# Fitting a minibinder to a bacterial isomerase

How does a small helical protein grip a surface where polar groups sit right beside greasy ones? Nonpolar side chains gain from being covered, but an amide or backbone group stripped of its water needs a new hydrogen-bonding partner. That is the problem on our target, a putative bacterial mannose-6-phosphate isomerase.

Target sequence: MRSTMSVSDAGDIHVVVHGQQAYRGKQGLDYTPGISATSVGSRALWLGAVTIPPGGRTKAHVHEQHESAFYLVSGEEVELWIGNALEHRHLAHPGDYLYIPPGIPHVAVNRTPVPAFFVGARTDPSEQESVVMTPNLDGLVP

Starting binder, 66 residues: QYMSLENMQRLLGASKEMLAKGELKADLARTVYNVLEKYADTFDPDQRKVLEAAREVVEEAERREQ

Folding the sequences together gives this model.
């Protein structure tokens, strides 16, 4: 027997979250929710699945207040461009961890023909991530 | 070709559009400019013209927020 998560369940001391529908975040990624304020009443954590589709990329954005971390579960290669003018390029492969500090612009790019699938965590429990879009920076990433 | 003239022109054009709409945050624009300025020694004259225009956009955003 598995339980379907409902927000605000009284007295339940453990929660398994199942079968959530994916949604498109402000930065252009597909998210499958897991642990959040909406799902389990989390006070500090968000944990979910994140997919960059084949040939896809995020819009340029900043997280003003929270840290983000990602574990690349499957795919081929992801580029992370990060910096106040996106000047630093890093490559990640399955098994790698990515850390994104607050306050710094970034773009993730999947130039490959396969999806890049991550488990993501952030120190913002809100289901809708707090982001500042920086569309003027989008053209700096080839 | 991270700092190509074309990419710098795209940055400038988008920043001007955001400024006109009141959507360009001055502090974020300044930090972008500061990074570009660090690369200025590598710029040709056309890139330097774009950099100067970018400074003017940042300064205007800062004036609007004062």
């Amino acid at each position: 027997m598995r339980s379907t998560m409902s927000v605000s369940d009284a007295g339940d001391i453990h929660v398994v979250v199942h079968g959530q529908q994916a949604y498109r975040g402000k930065q252009g990624l597909d998210y499958t929710p897991g642990i959040s304020a909406t799902s389990v009443g989390s006070r500090a954590l968000w944990l979910g699945a994140v997919t960059i589709p084949p040939g896809g990329r995020t819009k340029a954005h900043v997280h003003e207040q929270h840290e983000s971390a990602f574990y690349l579960v499957s795919g081929e290669e992801v580029e992370l461009w990060i910096g106040n003018a996106l000047e630093h390029r890093h490559l990640a492969h399955p098994g790698d961890y990515l850390y994104i500090p607050p306050g710094i612009p970034h773009v993730a790019v999947n130039r490959t023909p396969v999806p890049a699938f991550f488990v993501g965590a952030r120190t913002d429990p809100s289901e809708q991530e707090s982001v500042v879009m920086t569309p003027n920076l989008d053209g700096l990433v080839p | 070709q991270y700092m190509s003239l074309e990419n710098m022109q795209r940055l400038l054009g988008a920043s001007k559009e955001m400024l006109a709409k009141g959507e360009l945050k001055a502090d974020l624009a300044r930090t972008v400019y500061n990074v570009l300025e660090k690369y200025a020694d590598t710029f040709d004259p056309d890139q330097r013209k774009v950099l100067e225009a970018a400074r003017e956009v940042v300064e205007e955003a800062e004036r609007r927020e004062q």

All structures and outcomes here are model predictions, untested by experiment. Each step swaps residues in the binder and compares the result with the parent, the best design so far.

## The binder's helices and opening loop

Problem: How does swapping Ser15 to Thr, in the first helix, change affinity for the target?

Solution: It probably leaves it about unchanged. Threonine keeps the hydroxyl and adds a methyl, but neither design settles into a reliable pose, so we have no contacts to interpret. Ser15 stays.

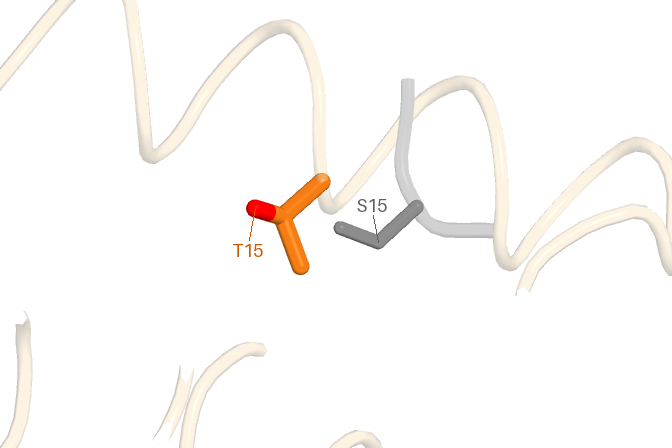
Ser15 to Thr, with the old side chain gray and the new one orange; target residues, blue in these close-ups, are too distant to appear. Only one of the repeated predictions is pictured each time, with dashes for its possible hydrogen bonds; the discussion ignores those that don't recur across predictions.

Problem: How is the favourability of binding affected by Tyr2 to Trp, in the opening loop, with Leu36 to Trp, in the second helix?

Solution: It is predicted to go down. Large rings offer more surface to bury, yet the binder still finds no dependable placement, and we cannot tell which swap costs it. Both are dropped.

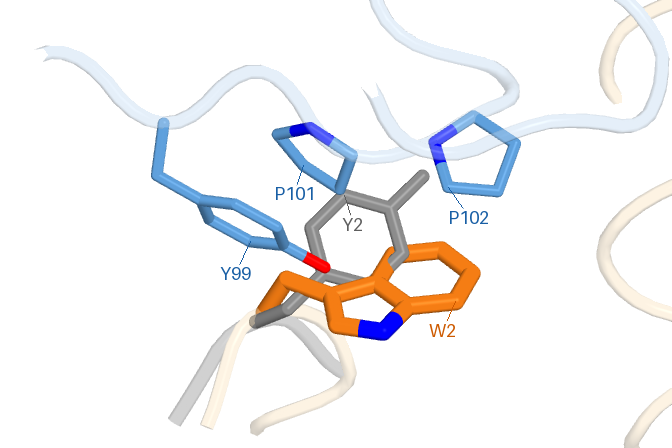
Tyr2 to Trp, with the target's Tyr99, Pro101 and Pro102.

Problem: What do we expect from Tyr2 to Trp paired with Leu28 to Ser, in the second helix?

Solution: Probably diminished binding. The pose remains uncertain, so contacts cannot explain it. Trp2 is common to both losing pairs but is never tried alone. We keep the parent.

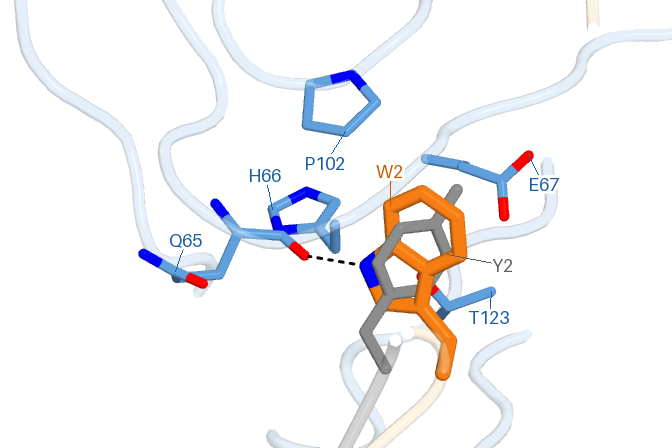
Tyr2 to Trp, with the target's Gln65, His66, Glu67, Pro102 and Thr123.

## The second helix and the target's Asn84 loop

Problem: Does Thr31 to Ser, in the second helix, reduce affinity?

Solution: No, predicted affinity rises sharply. The binder now has a well-defined pose, with Ser31 resting against the target's Asn84. Only a methyl has gone. Perhaps it obstructed a close approach, or perhaps the helix is happier without a branch so near its backbone. This design becomes the parent.

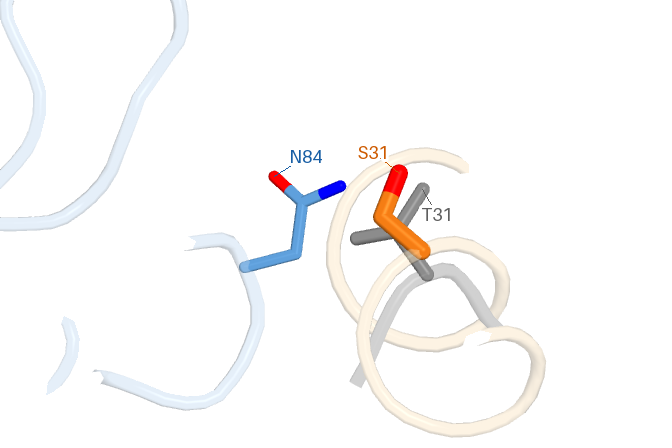
Thr31 to Ser, with the target's Asn84.

Problem: If the binder carried Val32 to Thr, next along that helix, would binding get stronger?

Solution: Yes, it is predicted to strengthen. Val32 only grazes the target's Asn84, Ala85 and Leu137. Thr32, similar in shape but bearing a hydroxyl, hydrogen bonds to the Asn84 backbone and lies against Asn84 and Ala85. Satisfying that backbone plausibly outweighs a contact lost between the binder's Arg10 and the target's Gly139. We keep Thr32.

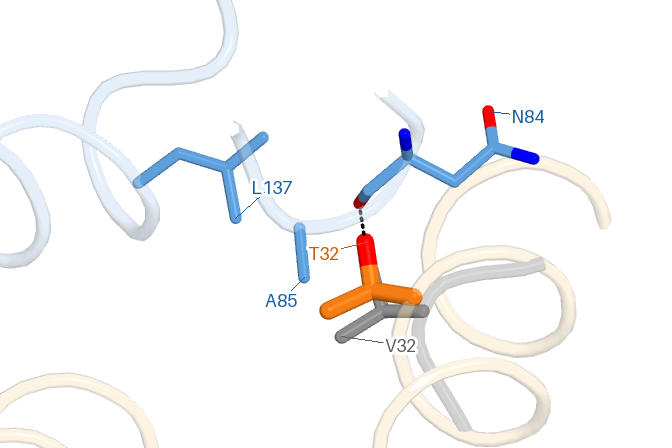
Val32 to Thr, with the target's Asn84, Ala85 and Leu137.

## Around the binder's helical bundle

Problem: Is a variant with Asn34 to Asp, in the second helix, and Arg55 to Glu, in the third, better, worse or the same?

Solution: Better, by prediction. Neither position touches the target steadily before or after, so contacts do not explain the gain. The added negative charge might act at long range or on the binder's own fold. Both swaps go forward, their shares unknown.

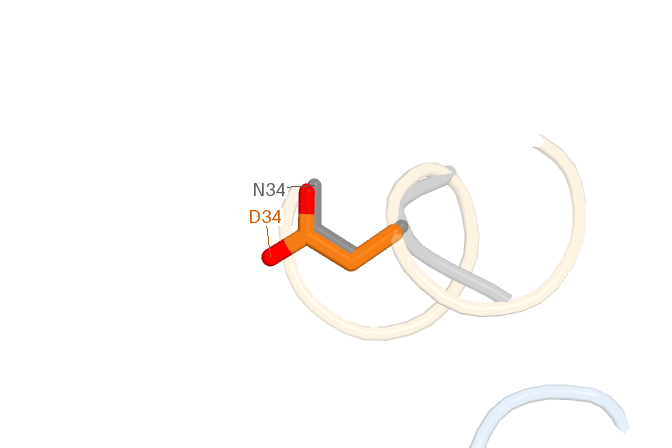
Asn34 to Asp, with no target residue near enough to draw.

Problem: How does Gln1 to Thr, at the chain's tip, together with Ser15 to Ala, change affinity?

Solution: It probably lowers it greatly. Position 1 has no lasting target contact either way. Ser15, however, hydrogen bonds to the target's Asn136, which alanine, lacking a hydroxyl, merely brushes. That bond is a suspect, though a pair of swaps cannot settle the matter. The parent stands.

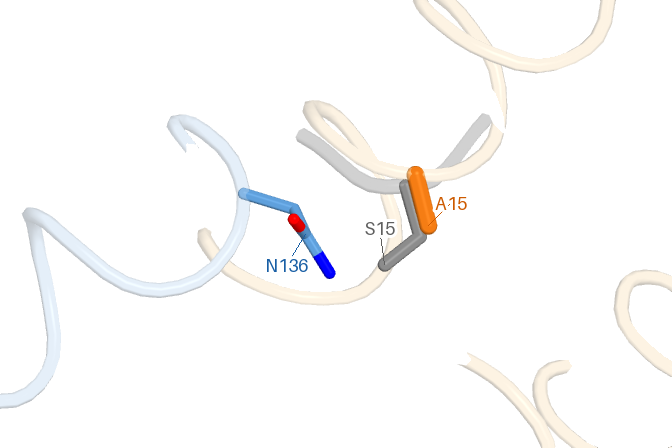
Ser15 to Ala, with the target's Asn136.

Problem: How is the favourability of binding affected by Asp27 to Thr, in the second helix?

Solution: It is essentially unaffected in the model. Asp27 sits near the target's Glu64, a like charge, while Thr27 makes no regular contact. Removing the repulsion brings no evident benefit, perhaps because water already screens it. Asp27 stays.

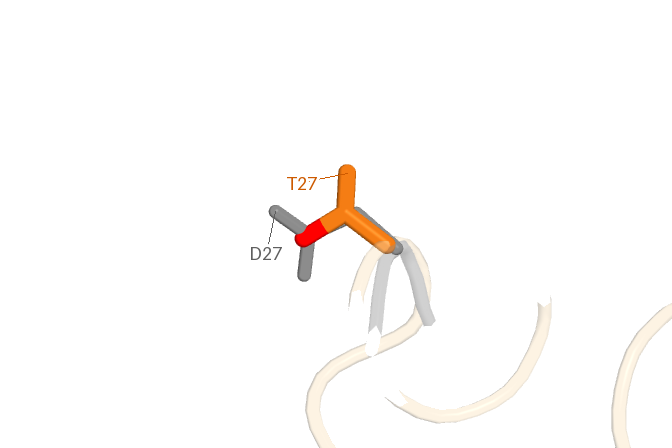
Asp27 to Thr, with no target residue close enough to show.

## The target's helix from Pro135 to Leu140

Problem: What is the expected outcome of Asn7 to Val with Met18 to Thr, both in the first helix?

Solution: Probably improved binding. Asn7 skims the target's Gly139 and Leu140, and Val7 skims only Leu140. Met18 covers the target's Pro135 and Asn136, and the shorter Thr18 keeps only Pro135.

Now look at the neighbours. The binder's Leu11 moves from the target's Asn136 to Leu140, its Leu24 takes up Asn136, and its Thr32 reaches Leu137. This resettling, which brings leucine against leucine, may explain the gain, though neither swap can claim it alone. Both enter the parent.

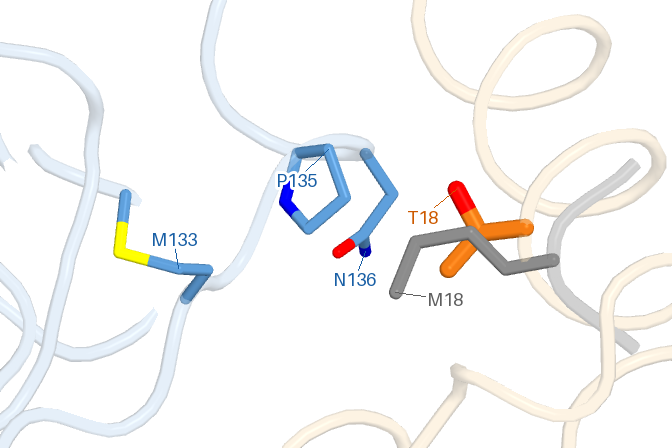
Met18 to Thr, with the target's Met133, Pro135 and Asn136.

Problem: Does Ser15 to Ala, by itself, reduce affinity?

Solution: Yes, predicted affinity decreases. The hydrogen bond to the target's Asn136 again gives way to a glancing touch, and the binder's Arg10 loses its bond to the target's Gly139 backbone. With the swap isolated, we can infer that the hydroxyl helps hold this helix in position. We retain Ser15.

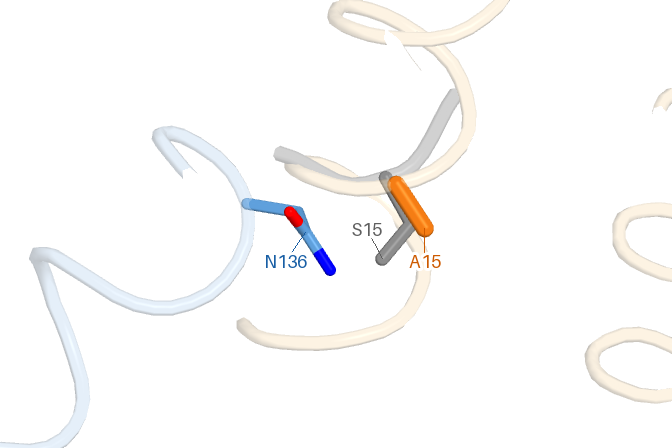
Ser15 to Ala on its own, with the target's Asn136.

Problem: With Glu23 to Gln and Leu24 to Ile, in the loop after the first helix, would binding get stronger?

Solution: No, it is predicted to weaken. Position 23 just reaches the target's Pro135 either way. Leu24 leans on the target's Asn136, whereas Ile24 has no stable contact. The binder's Ser15 also loses its bond to Asn136, and Thr32 leaves Leu137. The altered branching may unsettle the fit, but Gln23 could contribute. Neither is kept.

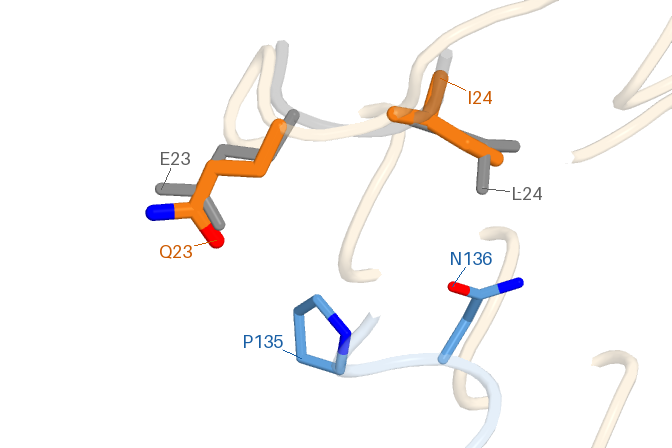
Glu23 to Gln and Leu24 to Ile, with the target's Pro135 and Asn136.

Problem: Is the variant with Arg10 to Ser, in the first helix, better, worse or the same?

Solution: Much worse, as modelled. In this parent, Arg10 lies against the target's Gly139 and hydrogen bonds to its backbone. Glycine leaves its backbone accessible, but serine appears too short to reach it. The binder's Thr18 also slips off the target's Pro135, and a new bond from Tyr2 to the target's Ala85 backbone does not compensate. Arg10 stays.

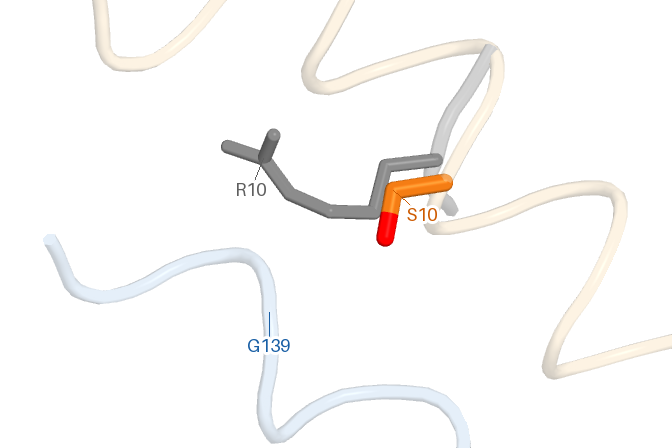
Arg10 to Ser, with the target's Gly139.

## Nonpolar side chains across both patches

Problem: How does Leu11 to Met, in the first helix, change affinity?

Solution: It probably lowers it. Both side chains nestle against the target's Leu140, but with methionine the binder's Ser15 no longer bonds to the target's Asn136. The longer, more flexible chain may shift the helix enough to spoil a bond one turn away. We keep Leu11.

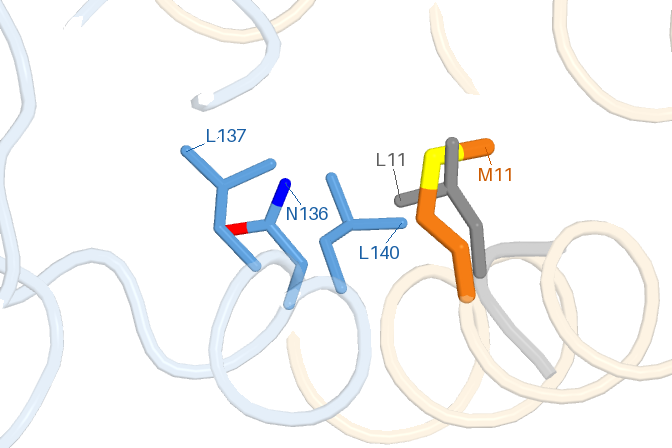
Leu11 to Met, with the target's Asn136, Leu137 and Leu140.

Problem: How is the favourability of binding affected by Val35 to Ile, in the second helix?

Solution: It is predicted to fall steeply. Val35 fits against the target's Asn84, Ala85 and Glu87; with isoleucine, the binder has no reliable pose at all. One extra carbon seems to be more than this spot accommodates. Val35 remains.

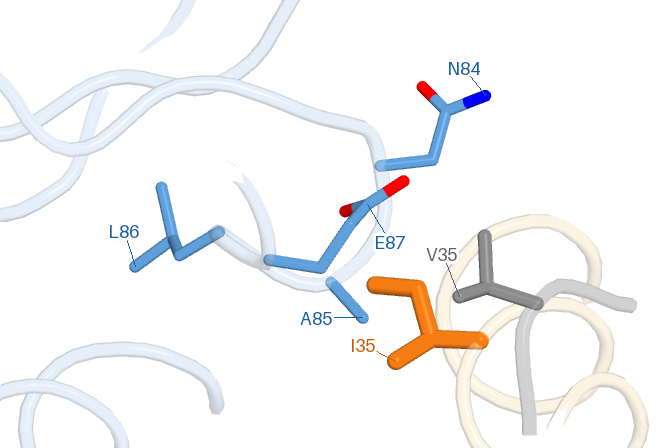
Val35 to Ile, with the target's Asn84, Ala85, Leu86 and Glu87.

Problem: What do we expect from returning Val7 to Asn together with Leu24 to Ile?

Solution: Probably greatly diminished binding. Position 7 only grazes the target's Leu140 in both designs. This time Ile24 holds leucine's contact with the target's Asn136 and adds Pro135, while the binder's Thr18 gains Asn136 and Leu28 gains Thr134.

But the binder's Arg10 loses its bond to the target's Gly139, Lys25 leaves Val132, and Leu28 leaves Val62. The new contacts apparently cost more valuable ones. Both Ile24 variants disturb the interface elsewhere, though neither isolates that swap. The parent stands.

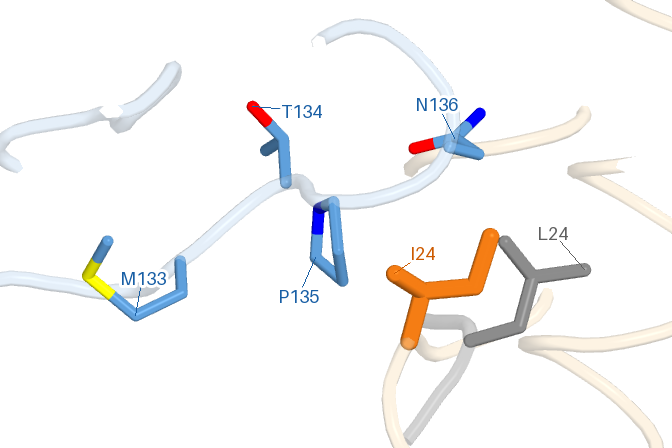
Leu24 to Ile, with the target's Met133, Thr134, Pro135 and Asn136.

Problem: Does Leu11 to Ile, with Leu24 to Thr, reduce affinity?

Solution: Yes, predicted affinity drops heavily. The parent's leucines rest on the target's Leu140 and Asn136 respectively, and the variant has no trustworthy pose. Both replacements branch close to the backbone, which may spoil the fit, but we cannot divide the blame. Neither is kept.

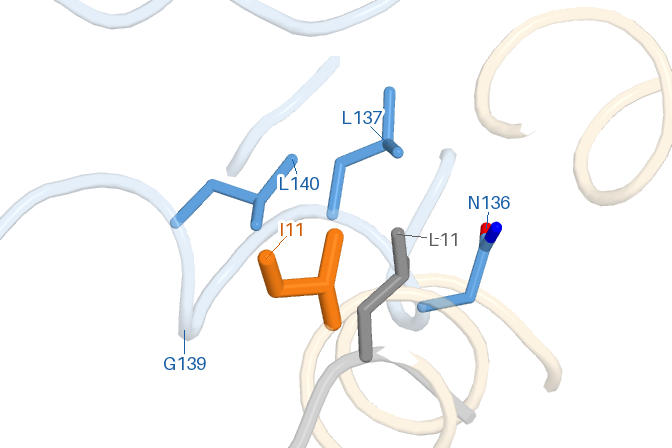
Leu11 to Ile, with the target's Asn136, Leu137, Gly139 and Leu140.

## What this target asks of a binder

The best design carries Asn7 to Val, Met18 to Thr, Thr31 to Ser, Val32 to Thr, Asn34 to Asp and Arg55 to Glu. It has a confidently modelled interface and is predicted to bind far better than the start.

Final binder: QYMSLEVMQRLLGASKETLAKGELKADLARSTYDVLEKYADTFDPDQRKVLEAAEEVVEEAERREQ

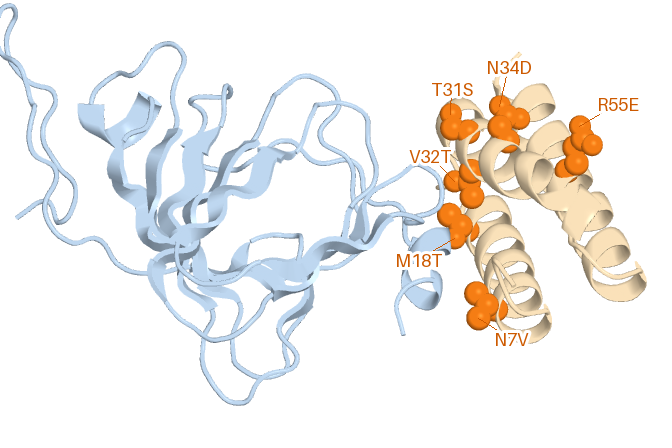
The final complex, target pale blue and binder pale orange, with side chains that differ from the start as orange spheres.

At the target's Asn84 loop, the predictions favor compact binder side chains: serine at 31, threonine at 32 to bond with the backbone, and valine at 35. Along the target's helix, they favor Arg10's long reach to the Gly139 backbone, Ser15's hydroxyl for Asn136, and leucines at 11 and 24 against Leu140 and Asn136.

Around these, the binder's Tyr2 meets the target's Glu87, Met3 meets Leu140, Ala14 meets Asn136, Thr18 meets Pro135, Lys25 meets Val132 and Leu28 meets Val62. Val7 with Thr18, and Asp34 with Glu55, are favored only as pairs.

The predictions argue against adding bulk at 31 or 35, removing the hydrogen-bonding groups at 10, 15 or 32, and treating similar nonpolar side chains as interchangeable. On this surface, a swap that keeps its own contact can still cost a neighbour its hydrogen bond.